Mutations at the interface of a nanobody designed against an H-type lectin domain

The site considered here, on an H-type lectin domain-containing protein from Roseobacteraceae, poses a problem of mixed chemistry. Its strands and adjoining loops place valine, isoleucine and methionine side chains next to glutamines, threonines and backbone groups that can form hydrogen bonds. A binder has to cover the nonpolar surface while leaving each polar group either a partner or access to water. All structures and effects described below come from comparing computed models, and none has been measured.

The target sequence is: MRNTTFRSQRTGVAQGDVEVFSEFDSGGSMWTGSGGRERRLNVRFDHPFRAIPAVQVTASLMDMHQDTAHRSELVAENISETGFDVVFRTWSDSRVARVRAAWMAIGDLPFEDDWDVE

The starting nanobody (VHH) is: QVQLVESGGGLVQAGGSLRLSCAASGSISSILVMGWYRQAPGKERELVAAIFLEQGSPYYADSVKGRFTISRDNAKNTVYLQMNSLKPEDTAVYYCAAILGLALVFYWGQGTQVTVSS

Predicted starting complex, target first:
Amino acid sequence: MRNTTFRSQRTGVAQGDVEVFSEFDSGGSMWTGSGGRERRLNVRFDHPFRAIPAVQVTASLMDMHQDTAHRSELVAENISETGFDVVFRTWSDSRVARVRAAWMAIGDLPFEDDWDVE
Amino acid sequence: QVQLVESGGGLVQAGGSLRLSCAASGSISSILVMGWYRQAPGKERELVAAIFLEQGSPYYADSVKGRFTISRDNAKNTVYLQMNSLKPEDTAVYYCAAILGLALVFYWGQGTQVTVSS
């Protein structure tokens, strides 16, 4: 068995947690409406990647009405070197009060010295 | 500890294809990302492709986009790198890597040689 640790100057991780929406108190259509519904939130990286990073999004909170079916899709879209969109979708009679998402991106993330090089 | 075993390397003519495999075993519950790095003689190791073992979009280096595809087999804890339209500049030792989310610790395979003849 071989266990090694390498520091790659070109590999980095960015992570965060965002509130996608909170519509219980406001009576927004995620809570009160029906049919296909979407909320989208742009996330920006503090430092751009050199190429489009890998991105994962997971729910850190999902608050849904007890009397309707739980229908949810939570994904990353429009992934670029500078950010991506967190997208939540629901449909039919589902009622969703609020959603928070945890996200992580991994890819080629240069040190400051690297982007001064011509 | 995590053990990684690569396979699928070899000699291929330019324009050809190879499929690399990497099987993870041991204490694999902490693995967040698996991916492929490559190192050509006299060059630094570079990230080629990476994928979250849970859902998420993958990473690809710009030099391989459209030609290489990373995927995973959930039943076997195995990741694959399908390499199409191979070029001589793709010649390198390819290393499978596993990245643990809690500590960002890398585990490495032994490497598999890919040689692309002109």

Residues are numbered sequentially along each chain, without an antibody numbering scheme. All mutations are in the binder, and target residues are marked as such. Each mutant is compared with the template, the best design up to that point, which is initially the starting nanobody.

E54L, in CDR2, is expected to make little difference. The glutamate only grazes target Q56, and the leucine makes similarly light contact with target Q56 and T58, so a charge is removed without much new packing. The binder also shifts on the target. Its Q55 comes to rest against target Q56, while S57 loses its hydrogen bonds to the backbone of target V55 and Y59 leaves target A51. These gains and losses may roughly cancel, and the template is unchanged.

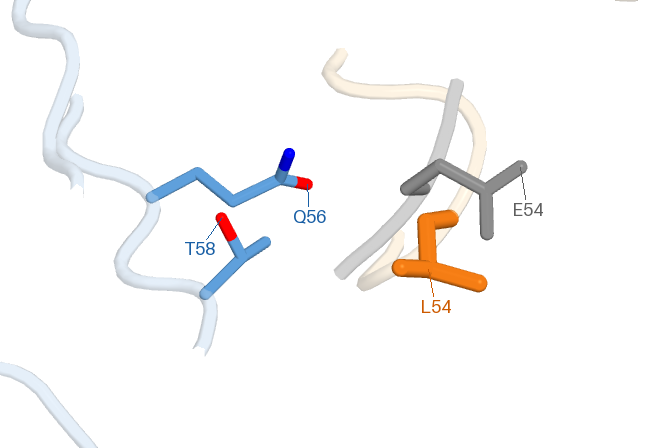
E54L is shown beside target Q56 and T58, with the old side chain in gray, the new one in orange and target residues in blue. Each close-up shows one of several predicted models, with close polar atoms joined by dashes; the text goes by what most predictions agree on, which may be fewer bonds.

E54L combined with L100E, in CDR3, is expected to help. L54 again lies lightly against target Q56 and T58, and neither leucine nor glutamate at position 100 holds a consistent contact. The pose moves so that binder L47 and A50 meet target I106, Y37 exchanges its hydrogen bond to target T11 for packing, and S57 loses its bonds to target V55. Since E54L alone is neutral, the gain appears to need L100E, by itself or as part of the pair. Glutamate may suit an exposed loop position better than leucine, but no direct contact explains the effect. Both mutations enter the template.

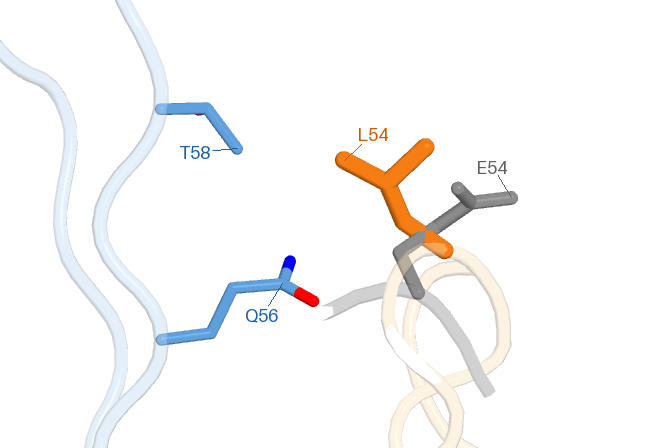
The E54L mutation of this pair is shown with target Q56 and T58.

The CDR3 pair L104F and F106Y is expected to hurt severely. In the template, L104 lies against target V13 and Q15, and F106 against target T11 and V13. The mutant cannot be placed reliably on the target, so its contacts are unknown. A bulkier residue at 104 could crowd the strand, and a hydroxyl at 106 could be buried without a partner, but the two effects cannot be separated. Neither mutation is kept.

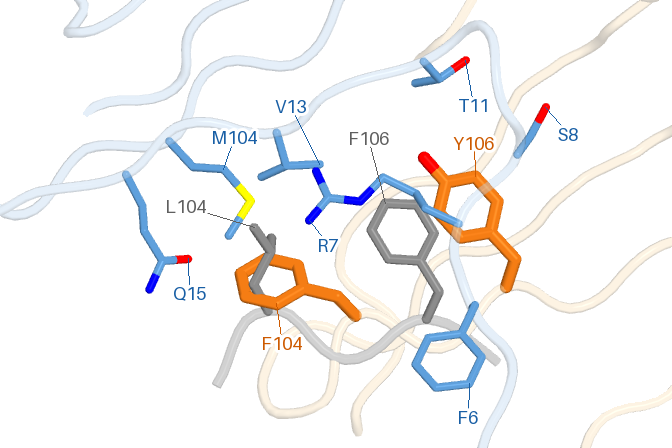
L104F and F106Y are shown among target residues including T11, V13, Q15 and M104.

In CDR1, L32Q is expected to help. The leucine rests on target M104, whereas the glutamine only brushes target M104 and Q56. An amide may be better suited to this border between a nonpolar and a polar side chain, although no new hydrogen bond appears and such light contacts do not account for the gain. Q32 is carried forward.

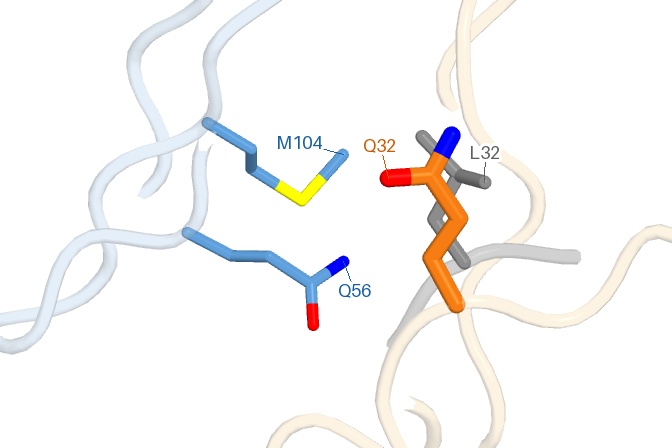
L32Q is shown next to target Q56 and M104.

Y59R, at the end of CDR2, is expected to hurt greatly. The tyrosine covers target P53, I106 and G107 and forms a hydrogen bond to the backbone of target D108. With arginine, the prediction finds no dependable arrangement of the complex. A flexible, charged side chain is probably a poor replacement for a ring on this largely nonpolar patch, even with an aspartate nearby. The template retains Y59.

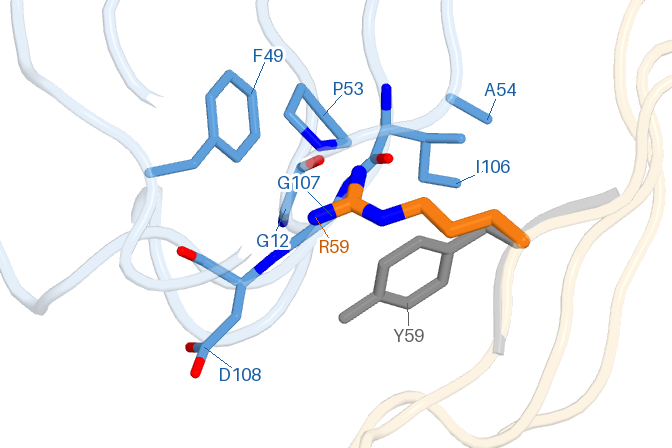
Y59R is laid onto the template's pose, near target P53, I106, G107 and D108.

Together, A103E and L104I in CDR3 are expected to hurt. A103 has no persistent contact, and the glutamate just reaches target Q15. Isoleucine at 104 keeps the leucine's partners, target V13 and Q15. The cost might come from bringing a carboxylate to the interface without a good partner, or from the altered branching at 104, and the contacts do not decide between them. The pair is dropped.

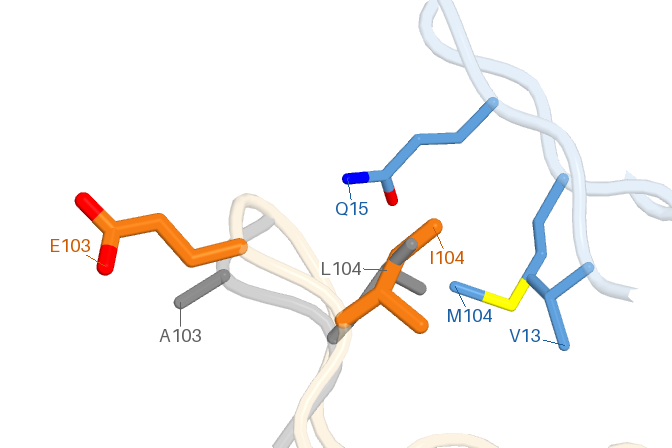
A103E and L104I are shown with target V13, Q15 and M104.

The triple mutant Y59T, L102K and F106P is expected to hurt badly. In the template, Y59 lies over target P53, I106 and G107, the backbone of L102 bonds to target Q15, and F106 covers target T11 and V13. No trustworthy pose emerges for the mutant. It loses aromatic rings in both CDR2 and CDR3, gains a charge and has its backbone restricted by proline, any of which could contribute. The template stays as it is.

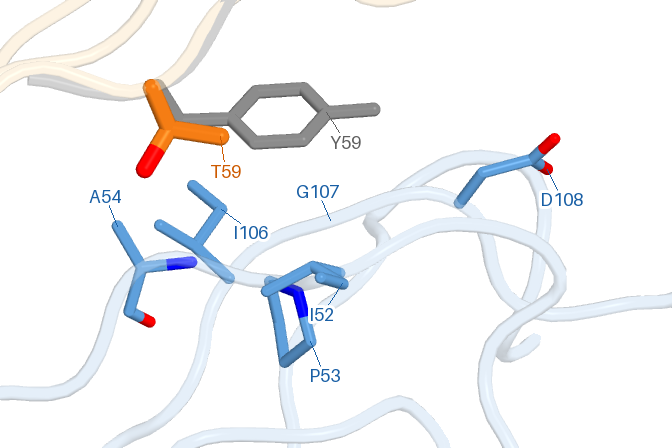
Y59T is superimposed on the template's pose, with target P53, I106, G107 and D108 among the residues drawn.

On its own, F106L is expected to hurt severely. The phenylalanine spans target T11 and V13, and with leucine in its place the binder has no well-defined position. Nonpolar character is evidently not enough here, perhaps because a shorter, branched side chain cannot reach or lie along the surface as the ring does. F106 remains.

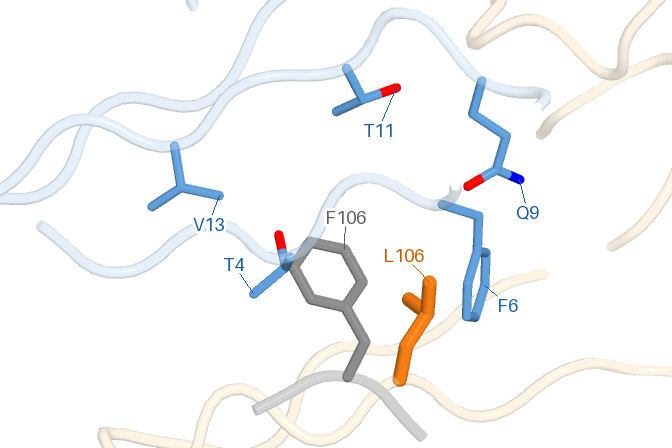
F106L is shown with target T4, F6, Q9, T11 and V13.

S57N in CDR2, with A103P and L104I in CDR3, is expected to help. Serine 57 has no lasting contact in the template, whereas asparagine forms a hydrogen bond to the backbone of target V55, renewing a link lost in the earlier shift. P103 lightly touches target Q15, I104 stays on target V13 and Q15, and binder L102 now also packs against target Q15. The longer amide side chain plausibly bridges a gap that serine cannot, and proline may steady the loop. No single mutation can be credited, and L104I also occurs in the unfavorable pair with A103E. All three join the template.

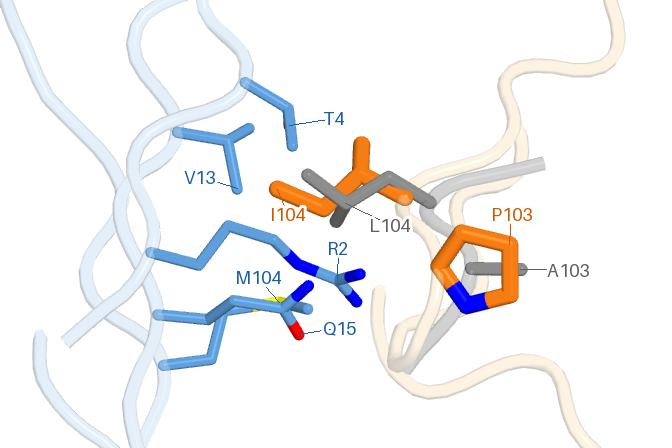
A103P and L104I are shown near target V13, Q15 and M104.

Y59F is expected to be about neutral. In the current template the tyrosine contacts target P53 and G107, without its earlier hydrogen bond to target D108. Phenylalanine keeps those contacts and also meets target I106 and D108. Set beside Y59R, this suggests that the ring matters at this position and the hydroxyl is dispensable. With no clear gain, Y59 stays.

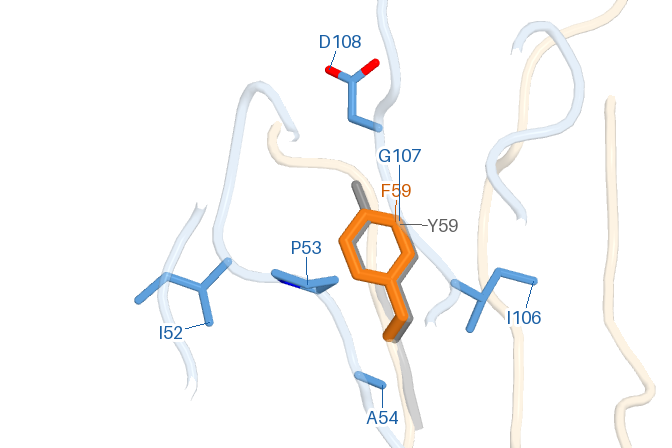
Y59F is shown among target residues including P53, I106, G107 and D108.

The CDR2 mutation F52H is expected to hurt greatly. F52 lies across target A54, V55, Q56, M104 and I106, in the middle of the site, and the histidine mutant yields no reliable complex. Histidine preserves a flat ring, but it is smaller and its nitrogens need hydrogen-bond partners, which this mostly nonpolar surface may not supply. The mutation is not adopted.

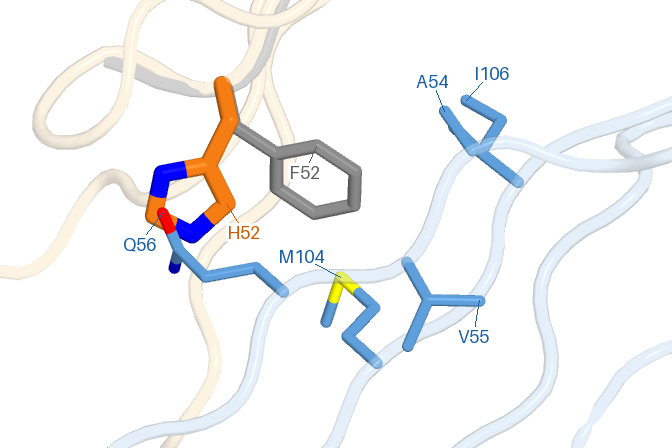
F52H is laid onto the template's pose, with target A54, V55, Q56, M104 and I106.

Nearby, A50P is expected to hurt badly. Both alanine and proline contact target I106, and the differences appear further along CDR2. Binder N57 gains a hydrogen bond to the backbone of target P53 and packing with target A54, while Q55 loses its packing with target Q56 and its bond to the backbone of target V57. Proline lacks a backbone NH and fits poorly within a strand, so it may distort the segment that supports the loop. A50 is retained.

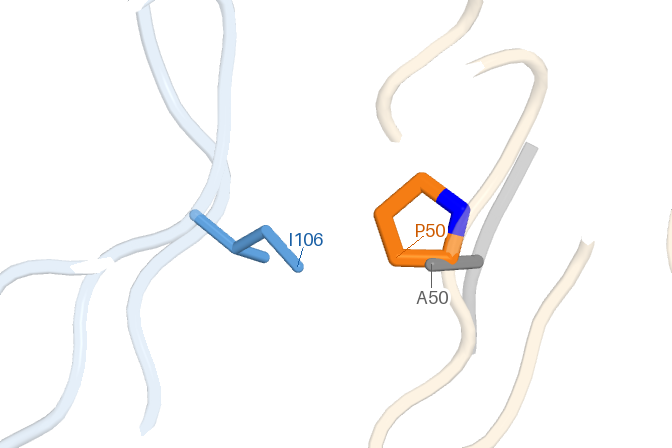
A50P is shown beside target I106.

A50M paired with F52W is expected to hurt severely. In the template, A50 and F52 both touch target I106, and F52 extends over target A54 to Q56 and M104. The mutant has no credible pose. Enlarging two side chains that share a patch could overfill the space between the proteins, although either mutation might be enough alone. Neither is carried forward.

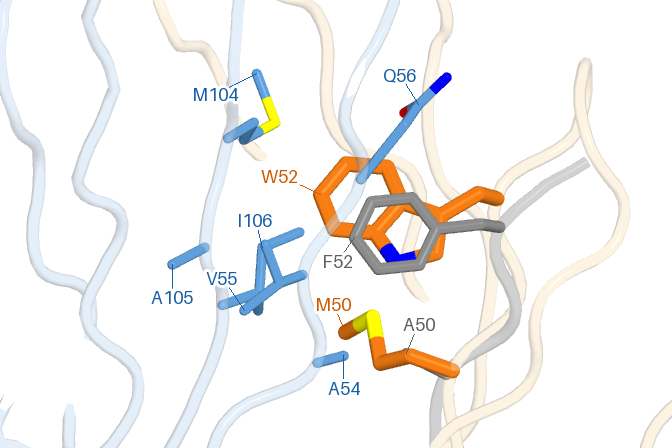
A50M and F52W are shown with target A54, V55, Q56, M104, A105 and I106.

The combination of F52L, E100H and P103V is expected to hurt greatly. The template's E100 and P103 only skim target M104 and Q15, respectively, while F52 makes broad contact, and the mutant cannot be positioned with any confidence. Loss of the phenyl ring is a plausible cause, in line with F52H, but the changes to the charge and stiffness of CDR3 may also count. The template is unchanged.

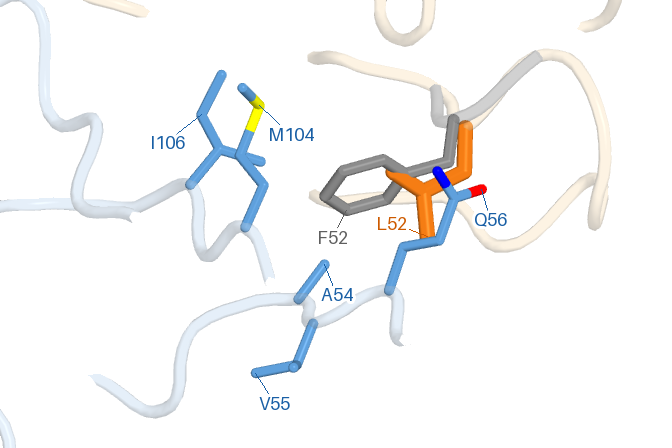
F52L is superimposed on the template's pose, beside target A54, V55, Q56, M104 and I106.

Little change is expected from F106M. Methionine maintains the contact with target T11 but gives up the one with target V13. An aromatic ring is therefore not essential in this template. A long, unbranched side chain may adapt to the surface where leucine does not, though F106L belongs to an earlier template and the comparison is imperfect. Phenylalanine is kept.

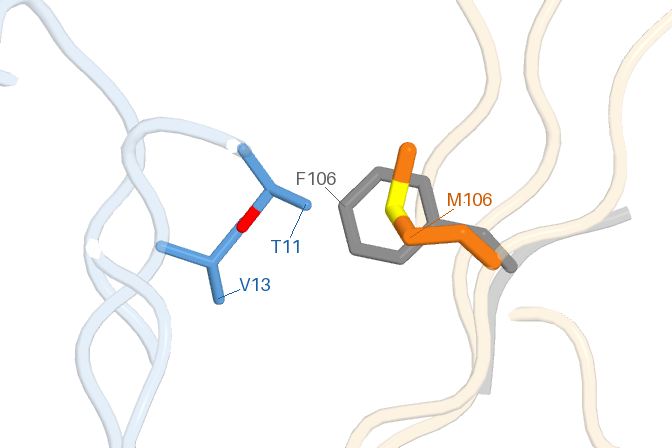
F106M is shown with target T11 and V13.

F52T is expected to hurt. Threonine still contacts target A54, V55 and Q56 but no longer reaches target M104 or I106. Binder V33 moves against target I106, and binder Q32 and L53 gain backbone hydrogen bonds to target Q56. These adjustments may explain why the penalty is milder than for histidine, yet they seem not to make up for the ring's nonpolar coverage. F52 stays in the template.

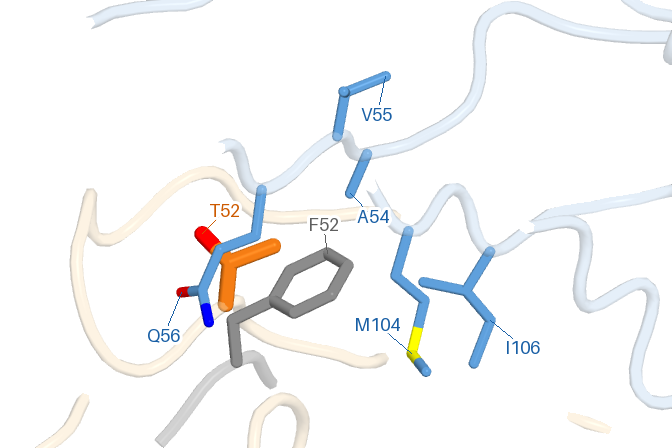
F52T is shown with target A54, V55, Q56, M104 and I106.

The best design overall carries L32Q, E54L, S57N, L100E, A103P and L104I. It is predicted to be far better than the starting nanobody, and its interface is modelled with confidence.

Its sequence is: QVQLVESGGGLVQAGGSLRLSCAASGSISSIQVMGWYRQAPGKERELVAAIFLLQGNPYYADSVKGRFTISRDNAKNTVYLQMNSLKPEDTAVYYCAAIEGLPIVFYWGQGTQVTVSS

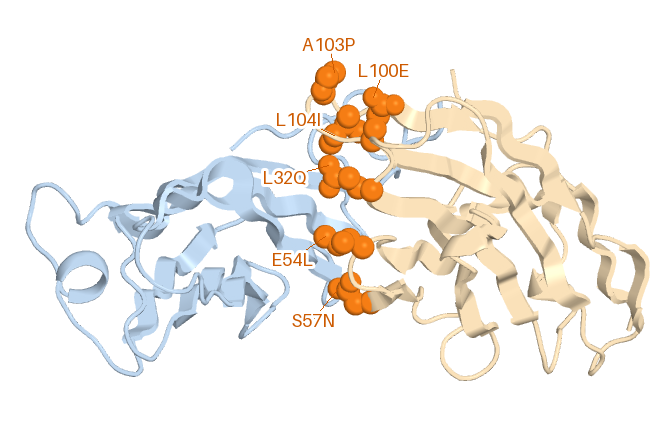
The final complex is shown with the target in pale blue, the binder in pale orange and the side chains that differ from the start as orange spheres.

The predictions favor a binder that covers the nonpolar surface around target A54, M104 and I106 with phenylalanine at 52, supported by a small alanine at 50 and framework L47. They favor an aromatic ring at 59, either tyrosine or phenylalanine, over target P53 and G107. Along target T11, V13 and Q15, the interface rests on binder Y37, I99, L102 and I104, with phenylalanine or methionine at 106. Polar groups are met by hydrogen bonds from binder Q55 and N57 to the target strand from V55 to V57, from Y37 to the backbone of target T11, and from the L102 backbone to target Q15.

The predicted gains come from mutants that leave the aromatic contacts in place and adjust their surroundings: glutamine at 32, glutamate at 100 together with leucine at 54, and N57, P103 and I104 as a set. The changes to avoid are a smaller or more polar residue at 52, proline at 50, arginine at 59 and leucine at 106. The predictions also disfavor enlarging 50 and 52 together, enlarging 104 and 106 together, and pairing glutamate at 103 with isoleucine at 104.